# Mutational analysis of a nanobody against an Entomospira thioredoxin family protein

The target was a thioredoxin family protein from Entomospira, or possibly one domain of it: MRITILGTGSTYCLALQEQIENILTRHQRAARINIENDMDTIATYDVNITPAIVRNGVLVYDKGYPISMEQLERILLG

The starting binder was a nanobody (VHH): QVQLVESGGGLVQAGGSLRLSCAASGFTLRDANTYWYRQAPGKEREWVAAISAGSGATRYADSVKGRFTISRDNAKNTVYLQMNSLKPEDTAVYYCNVKRQPGPGVKEIYWGQGTQVTVSA

Co-folded model of the target and the binder:
């Protein structure tokens, strides 16, 4: 599984990355979780609010921080 | 390509000992946090022990403290779990888990295939 967090590398992006790591570990998932902060790359996704989440190349969340644990689990595991 | 391979499981009588190995390829275990987990049939996978990147600081679950020892051999790129005074409740599949940070803003999670440990009364 590949997860990309789109955002400027703020405290919110780091907190989200840690939350994702913990969820995927608890659910026994192998993953690469990266923060993409290059503005030209972020622009290719046509998002208006960061942080956003891309799962395996597909934008799955674009409503910024915070996100509930239930919604985050659904986005990562559903 | 990253790979983790556990070995050393088997059948042992209560009070016995086993040493599990987690051999890594594709990266250096000294640069990663390594964990042992176990999963008994019908139960959630649970954390057992950890060894940190770099310094090799260790932590243990209360249920195994004083009986289990985690260690790392950097020359062999292998983490071990020495299991002593084994009990039937230690019966489980044991999994190696690695968390590494290969660069700024990048985290990776890897799991081994598991090795069965069976402790008979």
């Amino acid at each position: 599984m590949r997860i990309t967090i789109l955002g400027t590398g703020s405290t919110y992006c780091l907190a989200l990355q840690e939350q994702i790591e913990n969820i995927l570990t608890r659910h026994q998932r192998a993953a690469r979780i990266n923060i993409e902060n290059d503005m030209d790359t972020i622009a290719t996704y046509d998002v208006n609010i960061t942080p956003a989440i891309v799962r395996n190349g597909v934008l799955v969340y674009d409503k910024g921080y915070p996100i509930s644990m239930e919604q985050l689990e659904r986005i990562l595991l559903g | 390509q990253v790979q983790l391979v556990e070995s050393g499981g088997g059948l042992v009588q209560a009070g016995g000992s086993l040493r599990l190995s987690c051999a890594a390829s594709g990266f250096t275990l000294r640069d990663a946090n390594t964990y042992w987990y176990r999963q008994a049939p019908g139960k959630e996978r649970e954390w057992v022990a950890a060894i940190s990147a770099g310094s090799g600081a260790t932590r243990y679950a209360d249920s195994v403290k004083g009986r289990f020892t985690i260690s790392r051999d950097n020359a062999k790129n292998t983490v071990y779990l020495q299991m002593n005074s084994l009990k039937p409740e230690d019966t489980a599949v044991y999994y190696c888990n690695v968390k590494r940070q290969p660069g700024p803003g990048v985290k990776e999670i890897y799991w081994g295939q598991g090795t069965q440990v069976t402790v008979s009364a």

The site comprised a target helix bearing Q17, E21 and T25, a loop from Q28 to A30, and a strand from A31 to I35. The nanobody's third complementarity-determining region (CDR3) ran alongside this strand, its G105, K107 and I109 forming backbone hydrogen bonds with target I35, I33 and A31, respectively. Binder framework residues R45 and W111 rested against the target loop.

All structures and outcomes described here were computed, and remain predictions untested by experiment. Numbering is sequential along each chain and follows no antibody scheme. Residues belong to the binder unless marked as the target's.

(1) The first design carried V106E, replacing a valine that lay against target R32. Predicted affinity decreased relative to the parent sequence, the best design so far. The glutamate only grazed target Q17, I33 and N34 and formed no salt bridge with target R32, suggesting that nonpolar packing had been lost without compensation.

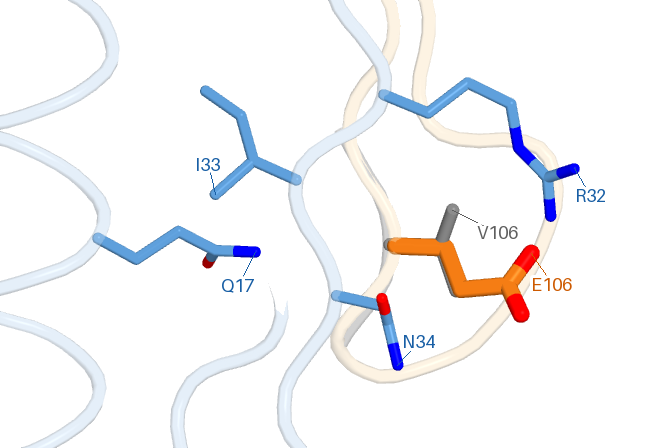
V106E beside target Q17, R32, I33 and N34, with the old side chain gray, the new one orange and target residues blue. These views use one predicted model apiece and draw its polar contacts as dashes; a bond that most other predictions lack is treated as absent in the text.

(2) K107M and E108F replaced the residues that formed salt bridges with target E21 and R32, respectively. On this prediction, the pair would make binding much weaker. No reliable pose emerged. Removing both charge pairs was a plausible cause, although their contributions could not be separated.

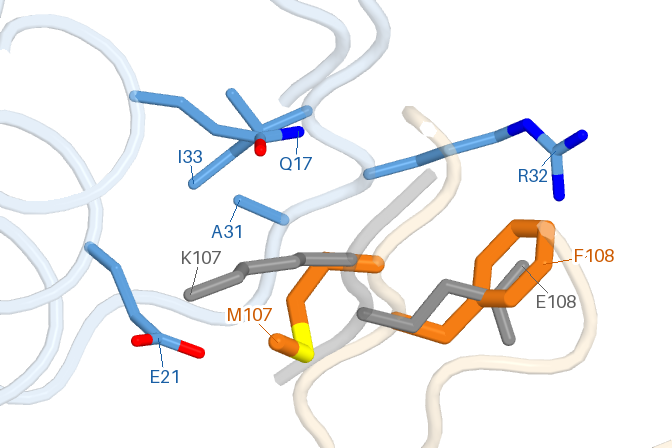
K107M and E108F superimposed on the parent pose, near target E21 and R32.

(3) G105V added a side chain where glycine had bonded to target Q17 and I35 through its backbone alone. Modelled binding dropped sharply. Valine kept both bonds and added packing against target I35, so the contacts did not explain the loss. Its branched β-carbon may have strained the CDR3 backbone.

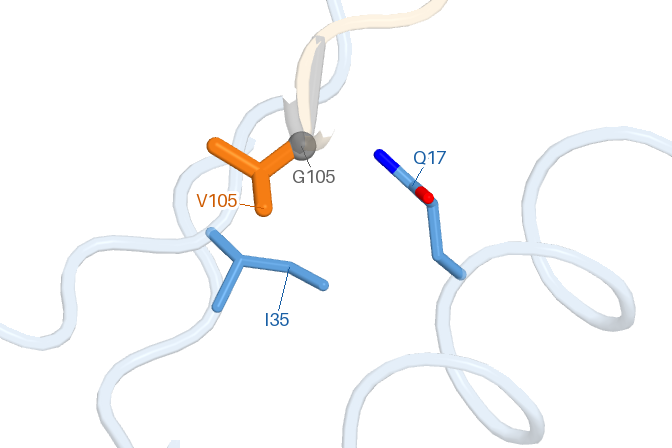
G105V with target Q17 and I35.

(4) K99E, G105Y and I109E were combined. K99 had contacted target E21 and T25, G105 had bonded to target Q17 and I35, and I109 had met target E21 and A31. The mutations were expected to weaken binding greatly. The nanobody could not be placed with confidence, perhaps because target E21 repelled the two new carboxylates.

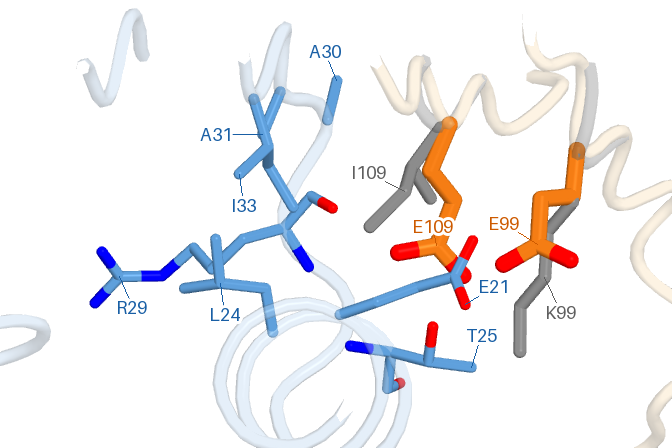
I109E and K99E superimposed on the parent pose, near target E21, L24 and T25.

(5) N97D and P102V altered residues in marginal contact with target T25 and R32, respectively, while E108M replaced the salt-bridge partner of target R32. The predicted result was far poorer binding. The pose was uncertain. As in design 2, loss of the E108 charge was a possible but unisolated cause.

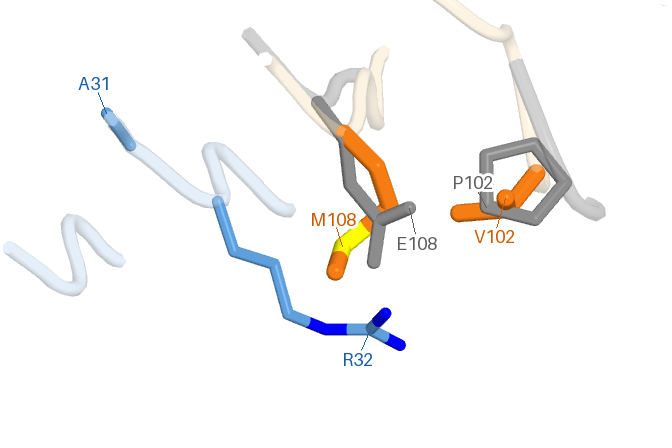
E108M and P102V superimposed on the parent pose, near target A31 and R32.

(6) Q101K changed a residue without stable target contact, and K107R changed the lysine that lay against target Q17 and paired with target E21. In a word, the prediction was better. Arginine kept the salt bridge and backbone bond, hydrogen-bonded to target Q17 and reached target E18, whereas K101 made no lasting contact. The broad guanidinium group probably suited this acidic helix face, although the added charge of K101 might also have helped. Both mutations entered the parent sequence.

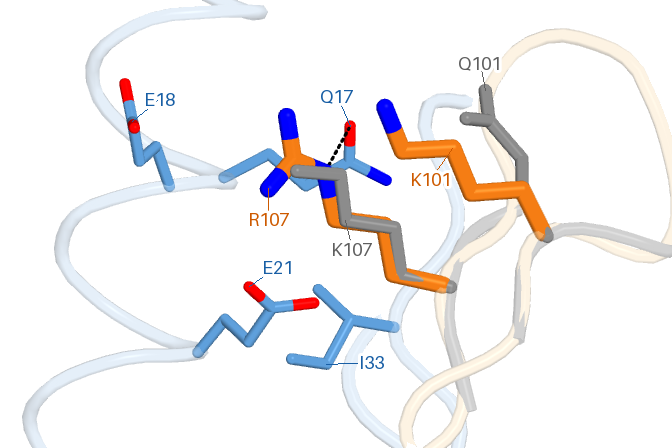
K107R and Q101K with target Q17, E18, E21 and I33.

(7) A57S, at a CDR2 position without stable target contact, accompanied V106N and R107K, at residues touching target R32 and the target helix, respectively. Computed affinity fell below that of the parent sequence. S57 remained unengaged, N106 only brushed the target, and K107 no longer reached target E18. I109 also lost a contact that the parent had made with target L24. Reduced packing at either 106 or 107 could have been responsible.

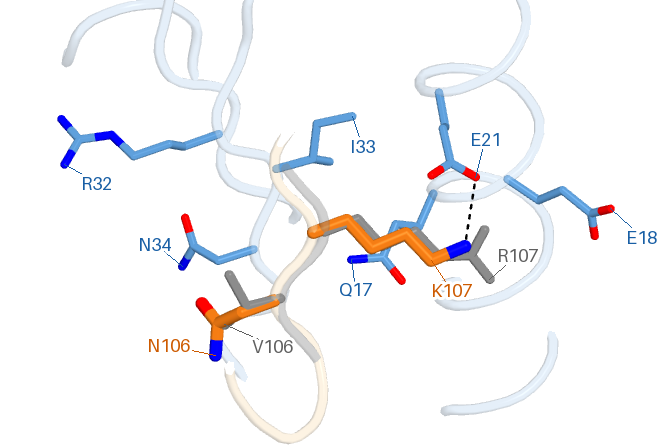
R107K and V106N with target Q17, E18, E21 and R32.

(8) G105D, V106A and E108V changed the glycine bonded to target Q17 and I35 and both residues lying against target R32. According to the model, binding would be much weaker. No dependable pose was found, possibly because target R32 lost its charge partner and some nonpolar contact at once.

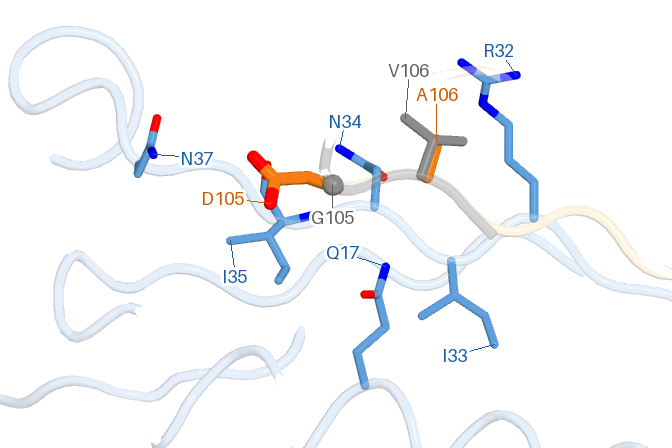
G105D and V106A superimposed on the parent pose, near target Q17, R32 and I35.

(9) G105K was tried alone, at the glycine whose backbone bonded to target Q17 and I35. Binding rose in the model. Lysine preserved those bonds, lay against target I35 and N37, and hydrogen-bonded to the latter. Unlike valine, a flexible, unbranched side chain could apparently use this surface without penalty. The mutation was carried forward.

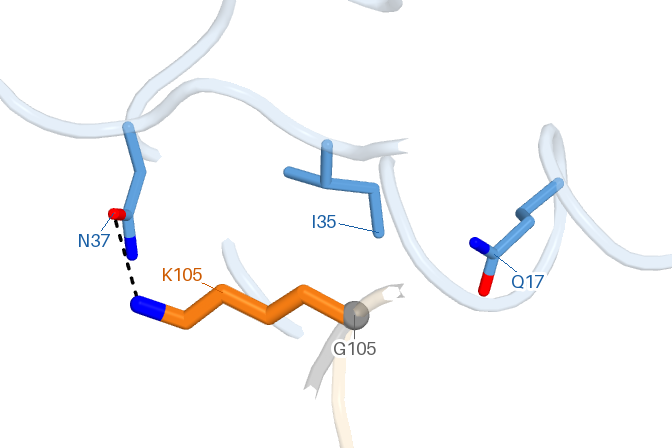
G105K with target Q17, I35 and N37.

(10) K105G and R107K restored two starting residues, replacing side chains that touched target I35 and N37 and target Q17, E18 and E21, respectively. The expected effect was weakened binding. The backbone bonds and salt bridge persisted, and K99 regained a hydrogen bond to target T25. However, packing against target E18, L24, I35 and N37 disappeared, which probably outweighed that gain.

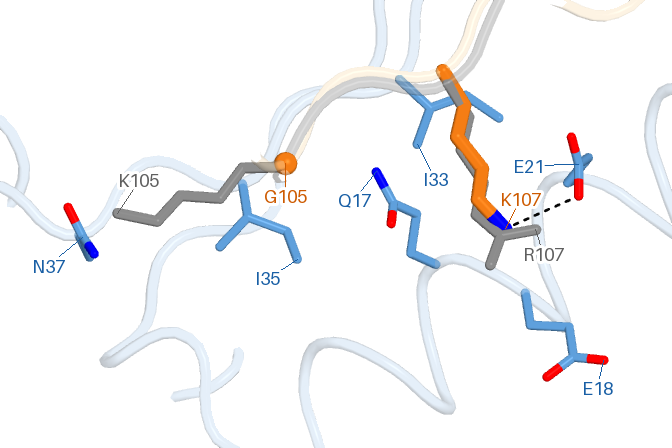
R107K and K105G with target E18, E21, I35 and N37.

(11) D31S in CDR1 and G103S in CDR3 changed residues without stable target contacts, while K105M replaced the lysine lying against target I35 and N37. The net prediction was improved binding. Neither serine engaged the target, and methionine kept the backbone bonds and packing on target I35 but lost contact with target N37. The contacts thus offered no clear explanation, though a nonpolar chain may have suited target I35 better. All three mutations joined the parent sequence, with none individually credited.

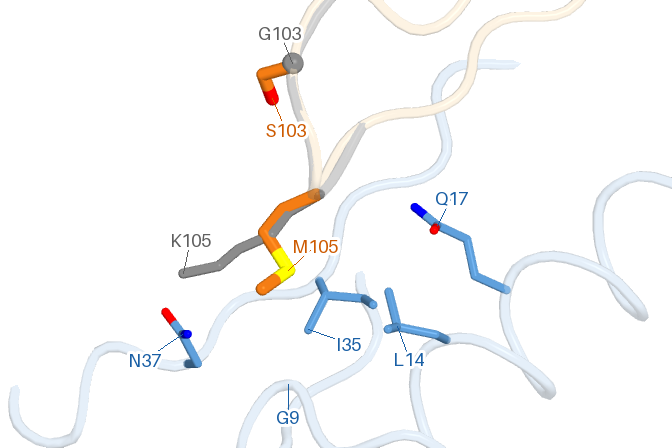
K105M and G103S with target G9, L14, Q17, I35 and N37.

(12) N97T, K99L and R107E altered residues facing the target helix. N97 had grazed target T25, K99 had touched target E21 and T25, and R107 had paired with target E21. Put briefly, the prediction was far worse. The model gave no trustworthy pose, plausibly because two positive charges were removed and a negative one added beside target E18 and E21.

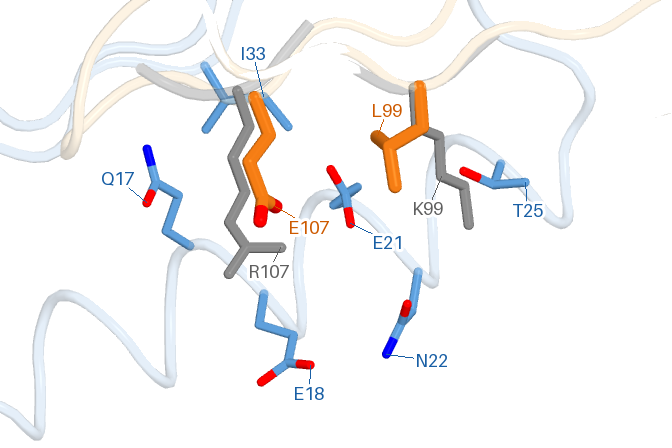
R107E and K99L superimposed on the parent pose, near target E18, E21 and T25.

(13) E108W and I109Y replaced the partner of target R32 and the isoleucine resting on target E21 and L24. Predicted affinity decreased greatly relative to the parent sequence. The binding geometry was unresolved. Loss of the salt bridge, crowding by the aromatic rings, or both could have accounted for this.

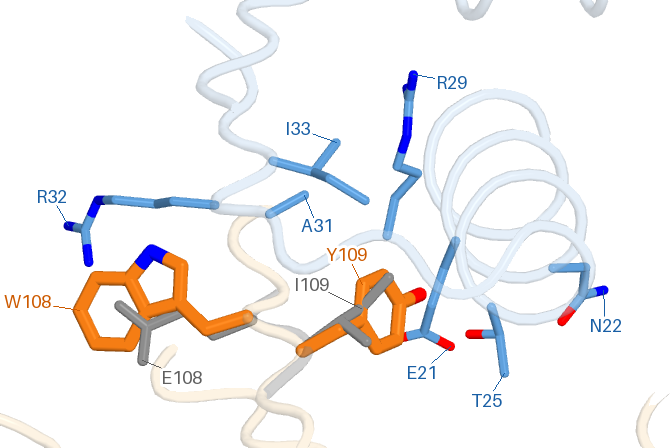
I109Y and E108W superimposed on the parent pose, near target E21, T25, A31 and R32.

(14) V106F introduced an aromatic ring where valine had contacted target R32. On this prediction, binding would be far weaker. Phenylalanine lay against target N34 instead. M105 gained contact with target N37 and R107 with target I33, but R107 left target E18 and E108 lost its salt bridge to target R32. The larger ring seemed to have shifted its neighbours away from their charged partners.

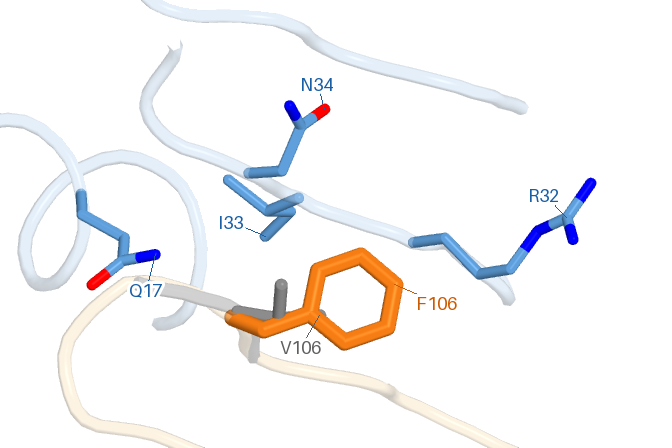
V106F with target Q17, R32, I33 and N34.

(15) M105G removed the side chain that rested on target I35. Binding dropped, per the model. Glycine retained both backbone bonds and K99 recovered its hydrogen bond to target T25, but the packing on target I35 was gone. This single mutation supported a contribution from methionine over glycine, without settling its merit against lysine.

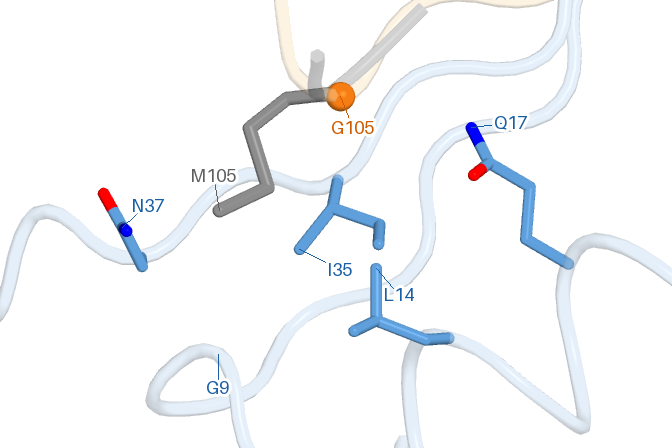
M105G with target L14, Q17, I35 and N37.

(16) I109N placed a polar amide where isoleucine had touched target E21 and L24 and bonded through its backbone to target A31. The mutation was expected to weaken binding severely. No confident placement was obtained, suggesting that a hydrophobic side chain here helped to anchor CDR3 between the target's helix and strand.

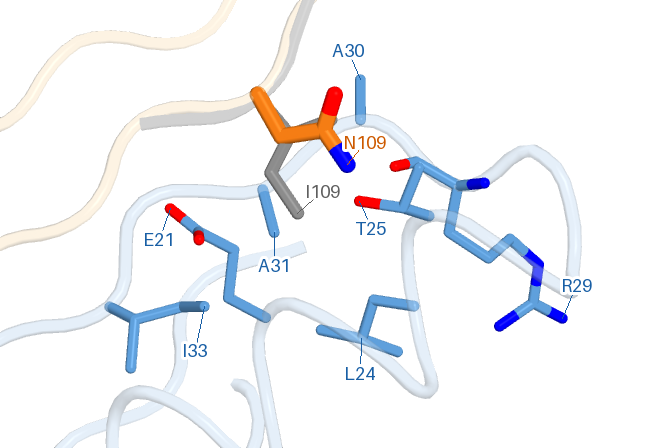
I109N superimposed on the parent pose, near target E21, L24 and A31.

(17) P104Q, R107H and I109Y were made together. P104 had skimmed target L14 and Q17, R107 had paired with target E21, and I109 had lain against target E21 and L24. Overall, computed binding was much poorer. The pose could not be established. Histidine, shorter and mostly neutral, was unlikely to substitute for arginine, and tyrosine may have been too bulky, as suspected in design 13.

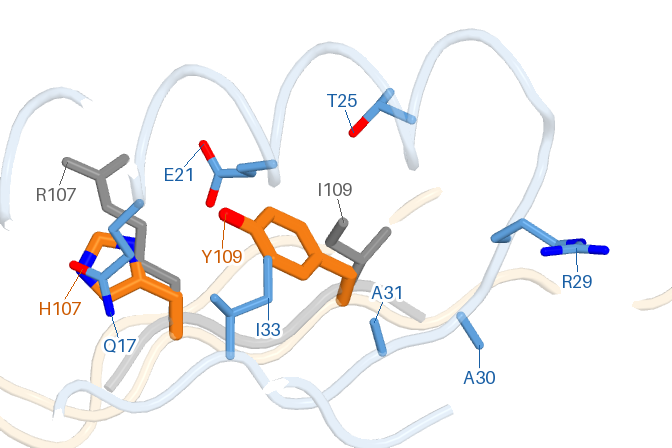
R107H and I109Y superimposed on the parent pose, near target Q17, E21 and A31.

(18) Y110W enlarged an aromatic residue that had only lightly touched target A30. In a word, the predicted effect was neutral. Tryptophan made no persistent target contact, consistent with a side chain that contributed little to the interface, and the parent sequence was retained.

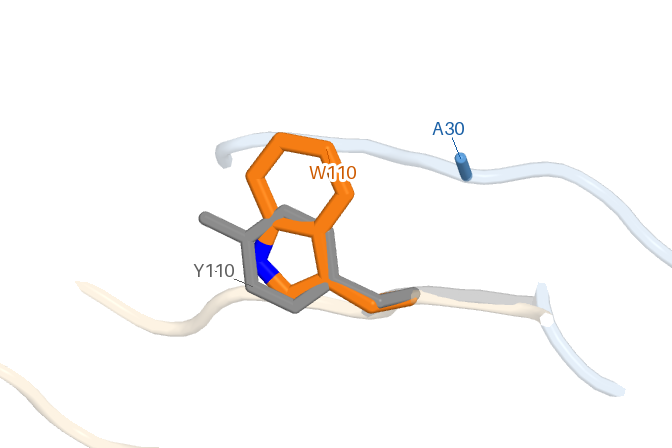
Y110W with target A30.

Design 11 was the best overall, differing from the start by D31S, Q101K, G103S, G105M and K107R. Its interface was modelled with confidence, and its predicted binding was far better than that of the starting nanobody.

Its sequence was: QVQLVESGGGLVQAGGSLRLSCAASGFTLRSANTYWYRQAPGKEREWVAAISAGSGATRYADSVKGRFTISRDNAKNTVYLQMNSLKPEDTAVYYCNVKRKPSPMVREIYWGQGTQVTVSA

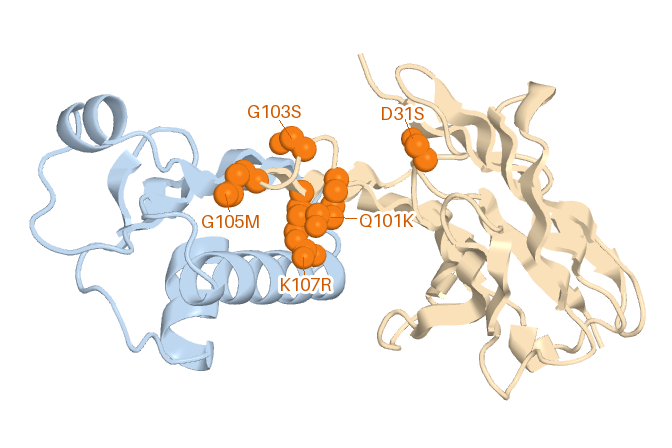
The whole final complex, with the target pale blue, the binder pale orange and side chains that differ from the start as orange spheres.

Taken together, the predictions favored a CDR3 whose backbone paired with target I35, I33 and A31 through positions 105, 107 and 109, supported by R45 and W111 at the target loop. Along that segment, they favored a long, unbranched side chain such as methionine or lysine at 105, a compact valine at 106 and a hydrophobic isoleucine at 109. The preferred charges complemented the target, with R107 and K99 facing its acidic helix and E108 paired with its R32, although this evidence came from combined mutations. The predictions argued against valine at 105, polar or bulky residues at 106, and a polar residue at 109. Less directly, they also disfavored tyrosine at 109, acidic residues near target E21, and removal of either salt bridge.